# Fitting a minibinder to a TorD family chaperone

The surface this binder covers is a patchwork of helices and loops on a cytoplasmic TorD family chaperone from Ferroglobus, with aromatic, aliphatic and charged side chains all on offer. The binder is a 93-residue miniprotein with three helices.

Target sequence: MKRQKIFKLFSLIFSFPTEETINEMRKLVEEIPEYSHVVEELTKMSLKDLQTEYTRLFVSSYPTLKCHPYESFYREGLVYGESTVEVREIYESRGLKYTYLSEPPDHVSVELEFLALTDDQEFFNRMKEWIFKFTERVKKHSKVYDLAAEELEKIFEGKE

Starting binder: EIEEEEEEFRKYIKKFLKAKRKIYELARKKRFVRFGDDEDEEEEEMELAEERELRKEAQFLHEKIKRLFEYFEKNGISPEEFLAIIGEAIEEI

Predicted complex (target, then binder):
């Protein structure tokens, strides 16, 4: 479905950028061209420069992690909280097991991938409870990811 | 002294980023697995073992990087210098 492709695109956008994720983004926007401007903005810089910005925003813990990409942070003020367990349990209740390879289950990119697979409205509403705090930090700290954060807000503001 | 710590920081950040890249490449196969799919379950078990080792390495490197950051904070490294060091490390991998 078109909404599921949008969730997949934003899952890729908020994942560590690689040549492969960039290629997937470009393919995907051919089917959802209203988001091509987001991918164009991210790819104006070299992959290495984009990886540097991603790392600064979402991975580096010094001086402080600027844009914590974890639901548990926004609900509980810490990483690997109760929300982390709750989200995994929700995935399993929908017949999906998260393999926990790259990020904890409540990482924004993982939650968006779950929505891309399921289009689950209840989980969409769960993300709506914290996602605006995340996007606000991204907009404050990055001109590179600012546009992506704005478009993600619109996705969660306009639909249930 | 500061120069030695900068070189060590670059080394660890490069190793950390390489480990994260490899972890991400493994996760690309499937992050979600359906219950009862035998092929997915067998592949998942193999990837979990490899992923665990990479995750341990990444955690170790993260702790090294964190201690170096605390050292730099005491010695007046600015956020801009921090970003430049990360950028240089990414360019070298």
């Amino acid at each position: 479905m078109k909404r599921q492709k949008i969730f997949k695109l934003f899952s890729l956008i908020f994942s560590f950028p690689t040549e492969e994720t960039i290629n997937e983004m470009r393919k995907l926007v051919e089917e959802i061209p209203e988001y091509s401007h987001v991918v164009e903005e991210l790819t104006k810089m070299s992959l290495k420069d984009l990886q540097t910005e991603y790392t600064r925003l979402f991975v580096s813990s010094y001086p402080t992690l600027k844009c914590h990409p974890y639901e548990s942070f926004y609900r509980e003020g810490l990483v690997y909280g109760e929300s982390t367990v709750e989200v995994r349990e929700i995935y399993e209740s929908r017949g999906l097991k998260y393999t926990y390879l790259s990020e904890p289950p409540d990482h924004v990119s993982v939650e968006l991938e779950f929505l891309a697979l399921t289009d689950d409205q209840e989980f969409f509403n769960r993300m709506k409870e914290w996602i605006f705090k995340f996007t606000e930090r991204v907009k404050k700290h990055s001109k590179v990811y600012d546009l992506a954060a704005e478009e993600l807000e619109k996705i969660f503001e306009g639909k249930e | 002294e500061i120069e030695e710590e900068e070189e060590e920081f670059r080394k660890y950040i490069k190793k950390f980023l390489k480990a994260k890249r490899k972890i991400y490449e493994l996760a690309r196969k499937k992050r979600f697995v359906r219950f009862g799919d035998d092929e997915d379950e067998e592949e998942e078990e193999m990837e979990l073992a490899e992923e665990r080792e990479l995750r341990k390495e990444a955690q170790f490197l993260h702790e090294k990087i964190k201690r170096l950051f605390e050292y730099f904070e005491k010695n007046g490294i600015s956020p801009e210098e921090f970003l430049a060091i990360i950028g240089e490390a990414i360019e070298e991998i």

Every structure and binding outcome here is predicted by computer, and none has been measured. Each mutant is made from the incumbent, the best design so far, and compared with it.

## The first helix and the loop beyond it

The starting binder has no reliably modelled position on the target, so its R21 has no contacts to describe. What does R21Y do?

Predicted affinity increases, and the mutant becomes the incumbent. Y21 lies against target F16 and hydrogen bonds to target T55. Tyrosine offers both a ring and a hydroxyl, which probably helps locate the first helix on this partly polar patch.

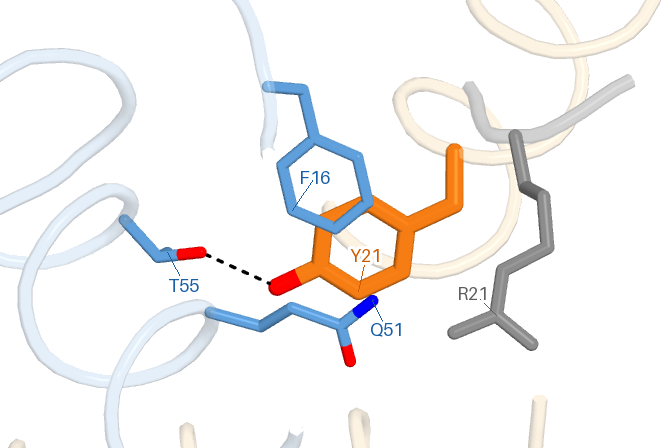
R21Y is shown with target F16, Q51 and T55, with the old side chain gray, the new one orange and target residues blue. Each close-up shows one of several predicted models, with close polar atoms joined by dashes; the discussion ignores those that don't recur across predictions.

Binder L17 rests on target T55, while binder R28 forms a salt bridge with target E20. How does L17I/R28F fare?

It ranks lower and is dropped. I17 only grazes T55, and F28 lies against target E20 and E24. More distant contacts with target S61 and Y62 also disappear. A phenyl ring cannot balance acidic side chains, and isoleucine may fit less well than leucine, so either mutation could be responsible.

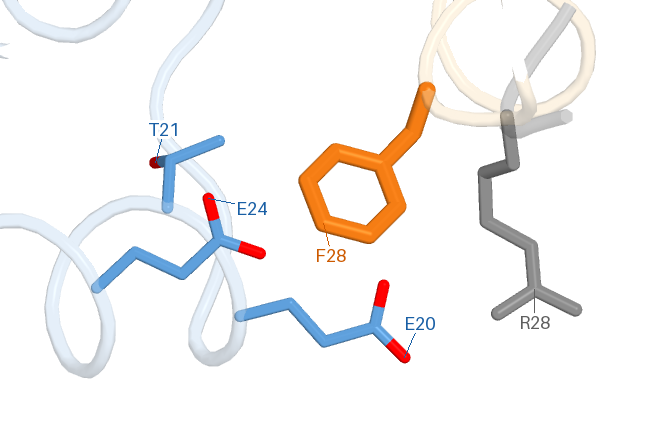
R28F is shown with target E20, T21 and E24.

Binder F32 fills a pocket lined by target Y91, L96, Y98, V110, E113, F114 and L117. Binder R55 touches target L101, and binder E73 brushes target Y62. What follows from F32M/R55I/E73I?

The predicted effect is strongly negative, and the incumbent stays. The mutant cannot be placed reliably on the target. Flexible methionine might fill the pocket poorly, but its effect cannot be separated from those of the two isoleucines.

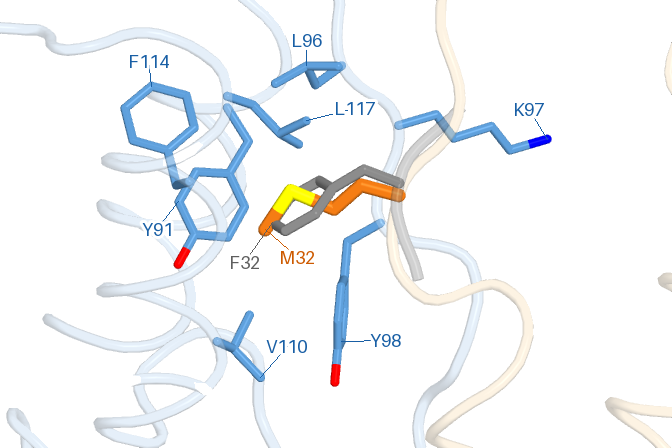
F32M is shown with target Y91, L96, K97, Y98, V110, F114 and L117.

What if L17E alone changes the binder leucine that rests on target T55?

Predicted affinity decreases sharply, and L17 is kept. No dependable binding arrangement emerges. A likely reason is that glutamate pays a price for shedding water where leucine could simply settle against the target.

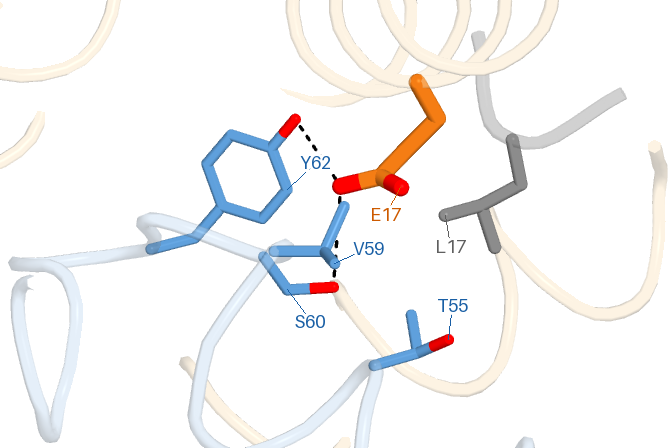
L17E is shown with target T55, V59, S60 and Y62.

Binder Y24 touches target F16 and V59 and hydrogen bonds to target E103. What happens when L17S/Y24V/R28Y replaces it along with the partners of target T55 and E20?

This mutant ranks far lower and is discarded. Its position on the target is uncertain. Serine and valine offer less surface, valine has no hydroxyl, and tyrosine at 28 has no positive charge, so several losses may add up.

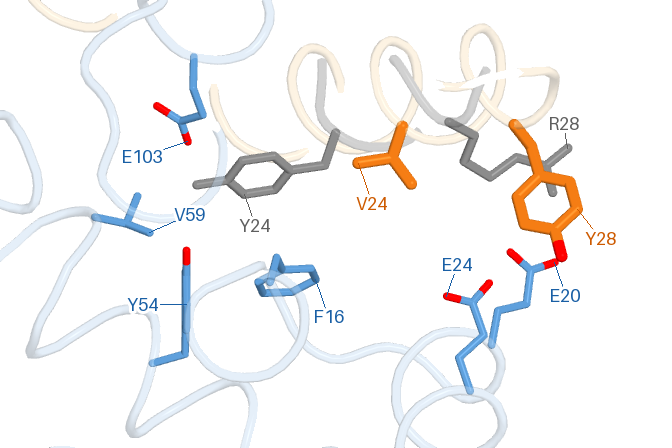
Y24V and R28Y, laid onto the earlier design's pose, are shown with target F16, E20, E24, Y54, V59 and E103.

Binder E25, also on the first helix, makes no lasting contact with the target. What is the effect of E25Y?

The mutation is predicted to be highly beneficial and is carried forward. Y25 meets target T18 and hydrogen bonds to target Q51. Elsewhere, binder Y24 reaches target S102, binder R31 settles against target S109, and binder E44 forms a salt bridge with target K97. Putting an idle position to work apparently extends the interface and steadies other parts of it.

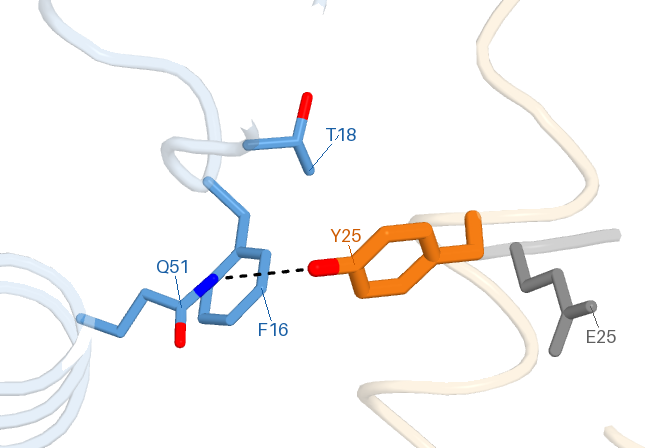
E25Y is shown with target F16, T18 and Q51.

## The target's pocket and neighbouring loop

Binder F32 still sits in the largely hydrophobic pocket around target Y98 and F114. How does F32L compare?

It is predicted to be about neutral, so the incumbent stands. L32 keeps the pocket contacts except target L96, and the salt bridge from binder E44 to target K97 is lost. The pocket seems able to accept a branched aliphatic side chain in place of a ring.

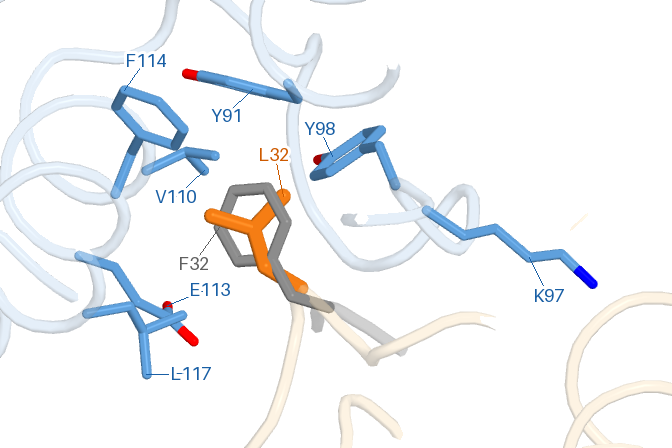
F32L is shown with target Y91, K97, Y98, V110, E113, F114 and L117.

The binder's loop residue R31 lies along target Y98 and V110, hydrogen bonds to target S11, T99 and S109, and forms a salt bridge with target E113. What does R31M change?

Predicted affinity is essentially unchanged, and the mutation is not adopted. M31 gives up the polar side-chain interactions but still touches target Y98, V110 and E113 and keeps its backbone hydrogen bonds to T99. Binder L17 and F69 gain contact with target T55 and P63, respectively. Packing and backbone pairing may matter more here than charge, or the gains may offset the losses.

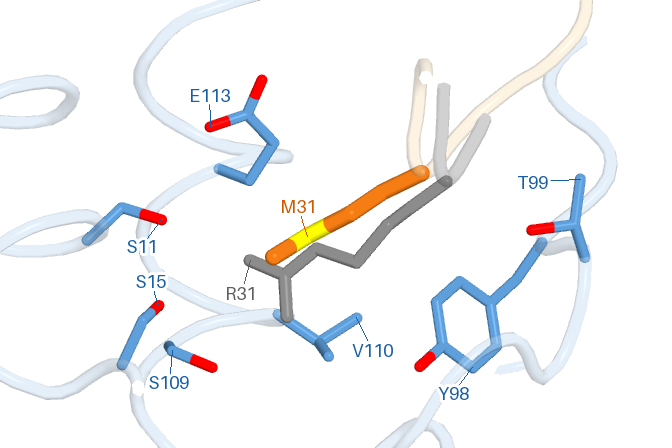
R31M is shown with target S11, S15, Y98, T99, S109, V110 and E113.

Binder V33 pairs its backbone with target K97 and touches target T99. On the binder's second helix, E44 forms a salt bridge with K97 and touches T99, while E51 meets target L101 and hydrogen bonds to the backbone of target S102. Where does V33I/E44V/E51I rank?

It ranks higher, and all three mutations join the incumbent. I33 preserves the valine's contacts, while V44 and I51 stay against T99 and L101 without the polar bonds. The backbone of binder K30 now bonds to T99, and binder F35 reaches target L96. Nonpolar side chains may cradle this target loop better, though no single mutation can take the credit.

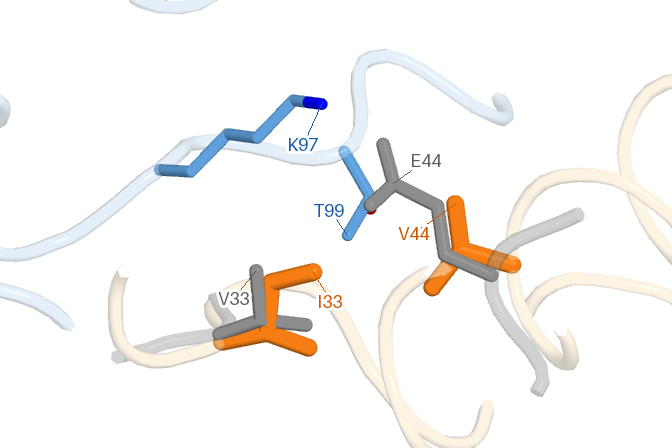
V33I and E44V are shown with target K97 and T99.

In this incumbent, binder F32 occupies the pocket, and P79 on the binder's third helix has no persistent target partner. What comes of F32L/P79N?

The predicted effect is positive, and both mutations are kept. The binder shifts: L32 now rests on target L101, binder F35 occupies the pocket, and binder R34 pairs with target T99. N79 only skims target Y62. Binder K20, R28 and R31 gain contacts with target S102, T21 and E20, respectively, while others go, including that of binder Y24 with target V59. The new alignment of the loop may explain the gain. F32L was neutral in an earlier background, so neither mutation is established as the cause.

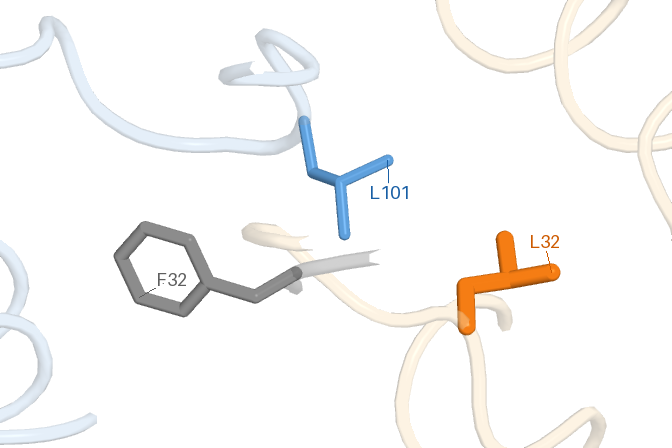
F32L is shown with target L101, with the old binder laid onto the new pose.

## Across the helices and loops of the interface

Binder Y24 touches target F16 and S102 and bonds to target E103. Binder R34 pairs with target T99, lies on L101 and V110, and bonds to S109 and E113 of the target. Binder I90, on the third helix, covers target K48, Q51 and T52. How does Y24W/R34T/I90N perform?

It is predicted to be severely deleterious and is set aside. No trustworthy placement remains. Losing the tyrosine's hydroxyl, the arginine's reach and the isoleucine's nonpolar surface could each contribute.

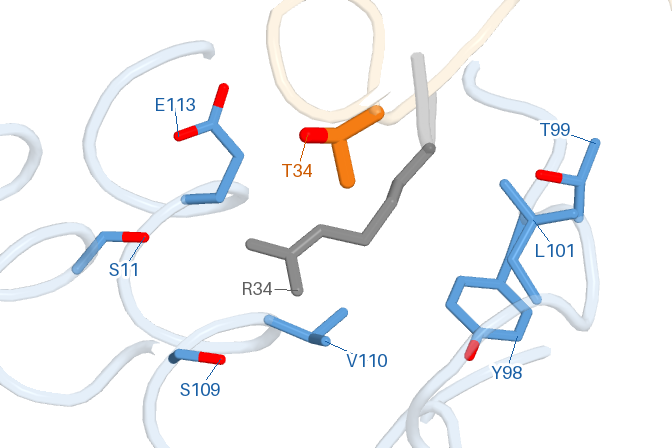
R34T is shown with target S11, Y98, T99, L101, S109, V110 and E113.

Binder L48, on the second helix, makes only glancing contact with target T99 and L101. What does L48Q bring?

Predicted affinity decreases, so leucine stays. Q48 hydrogen bonds to the backbone of T99, but the binder shifts, and its R31 pairs with T99 again. Binder F16, K20 and R28 lose their respective contacts with target S60, S102 and T21. The added bond may favor an arrangement that fits less well overall.

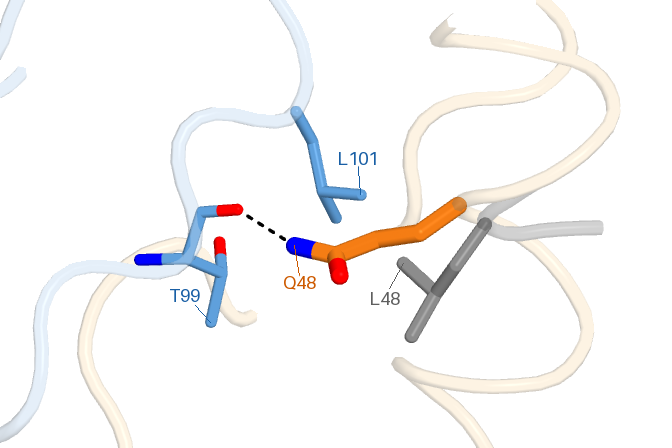
L48Q is shown with target T99 and L101.

Binder Y25 engages target F16, T18 and Q51, binder F69 lies on target Y62 and P63, and binder I86 sits against target T52, T55 and R56. What is the result of Y25S/F69E/I86F, one mutation in each helix?

The mutant ranks far below the incumbent and is not kept. S25 has no stable contact, E69 retains only Y62, and F86 meets target T55 and S60. Contacts from binder K20, R28 and R31 are also lost. Given the earlier gain from E25Y, removing that tyrosine is a plausible cause, although the other mutations may add to the cost.

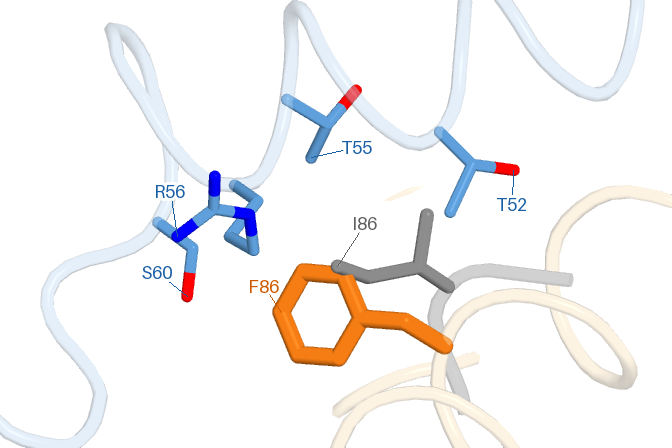
I86F is shown with target T52, T55, R56 and S60.

Binder K66, on the second helix, has no regular contact with the target. What happens when K66D reverses its charge?

The predicted effect is roughly neutral, and the incumbent remains. D66 also lacks a target partner, which probably explains the tolerance. The salt bridge between binder R31 and target E20 disappears at little apparent cost.

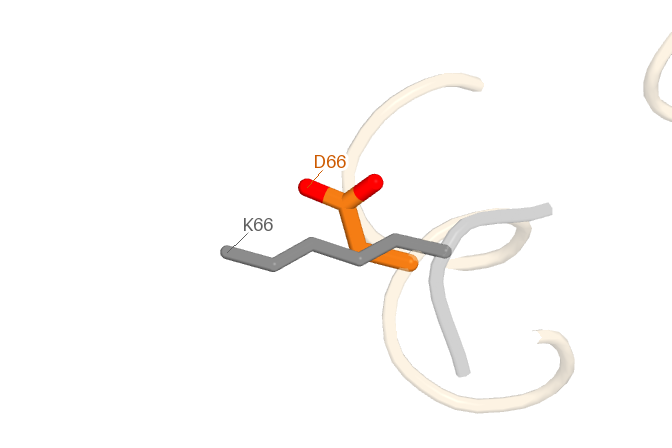
K66D is shown with no target residue near enough to draw.

Binder R34 pairs backbones with target T99 while reaching target L101, S109, V110 and E113. How does R34S fare on its own?

It is predicted to be deleterious, and arginine is retained. The binder moves, leaving S34 in faint contact with target G95 and L96. Binder K29 gains a salt bridge with target E24, but first-helix contacts with target S60, S102 and T21 are lost. Arginine's length and charge probably help hold the loop in its alignment.

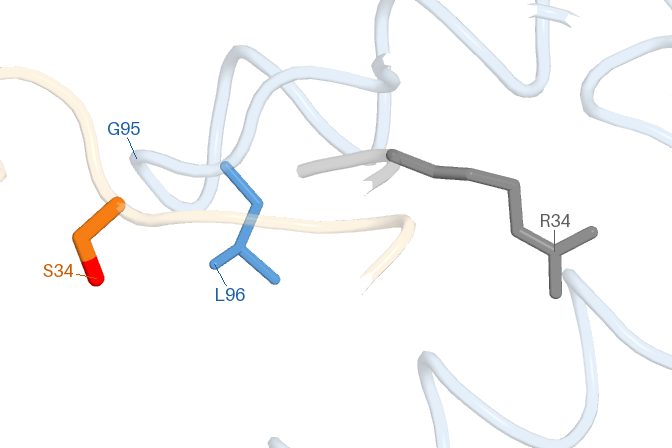
R34S is shown with target G95 and L96, with the old binder laid onto the new pose.

Binder L32 rests on target L101. What does L32W do?

The mutant ranks lower, and L32 stays. W32 enters the pocket that binder F35 holds in the incumbent and hydrogen bonds to target E113. Some earlier contacts return, but binder F16, L17 and K20 lose theirs with target S60, T55 and S102, respectively. Tryptophan seems to draw the loop back toward its former alignment, gaining local contact at the first helix's expense.

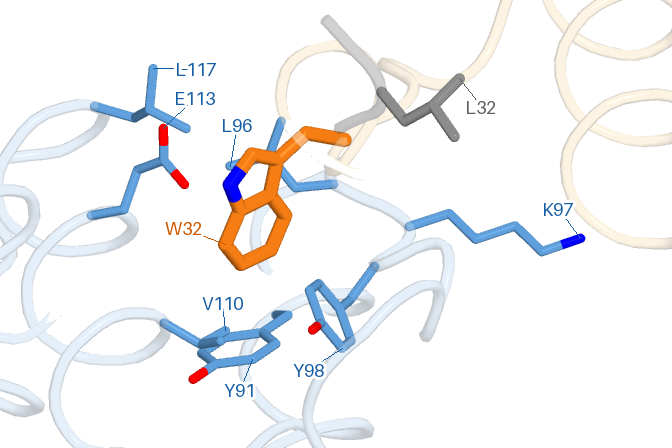
L32W is shown with target Y91, L96, K97, Y98, V110, E113 and L117, with the old binder laid onto the new pose.

## The whole interface

The best design is R21Y/E25Y/F32L/V33I/E44V/E51I/P79N. It ranks far higher than the start, and its interface is predicted with confidence.

Final binder: EIEEEEEEFRKYIKKFLKAKYKIYYLARKKRLIRFGDDEDEEEVEMELAEIRELRKEAQFLHEKIKRLFEYFEKNGISNEEFLAIIGEAIEEI

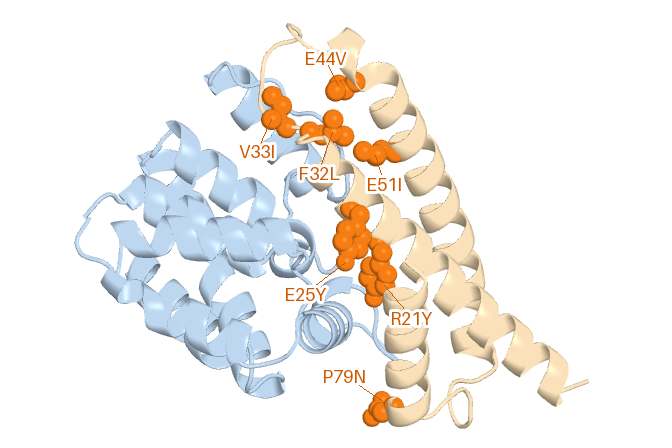
The final complex is shown with the target pale blue, the binder pale orange and side chains that differ from the start as orange spheres.

On the binder's first helix, the predictions favor tyrosines at 21 and 25, whose rings meet target F16 while they hydrogen bond to target T55 and Q51. Each was beneficial as a single mutation. Binder Y24 makes similar contacts with target F16 and E103, though it was never changed alone, and position 17 favors leucine over glutamate.

In the binder's loop, the favored arrangement puts F35 in the hydrophobic pocket, a long, positive R34 beside target S109 and E113, and a moderately sized L32 on target L101. Nonpolar binder residues cover much of the rest: I51 on target L101, F69 and F82 around target Y62, and I86 and I90 along the target helix bearing T52. Their individual contributions are untested.

The predictions argue against an acid at binder position 17, a short side chain at 34, glutamine at 48 and tryptophan at 32. A new hydrogen bond or a well-filled pocket is not enough here if it comes with a poorer fit along the first helix.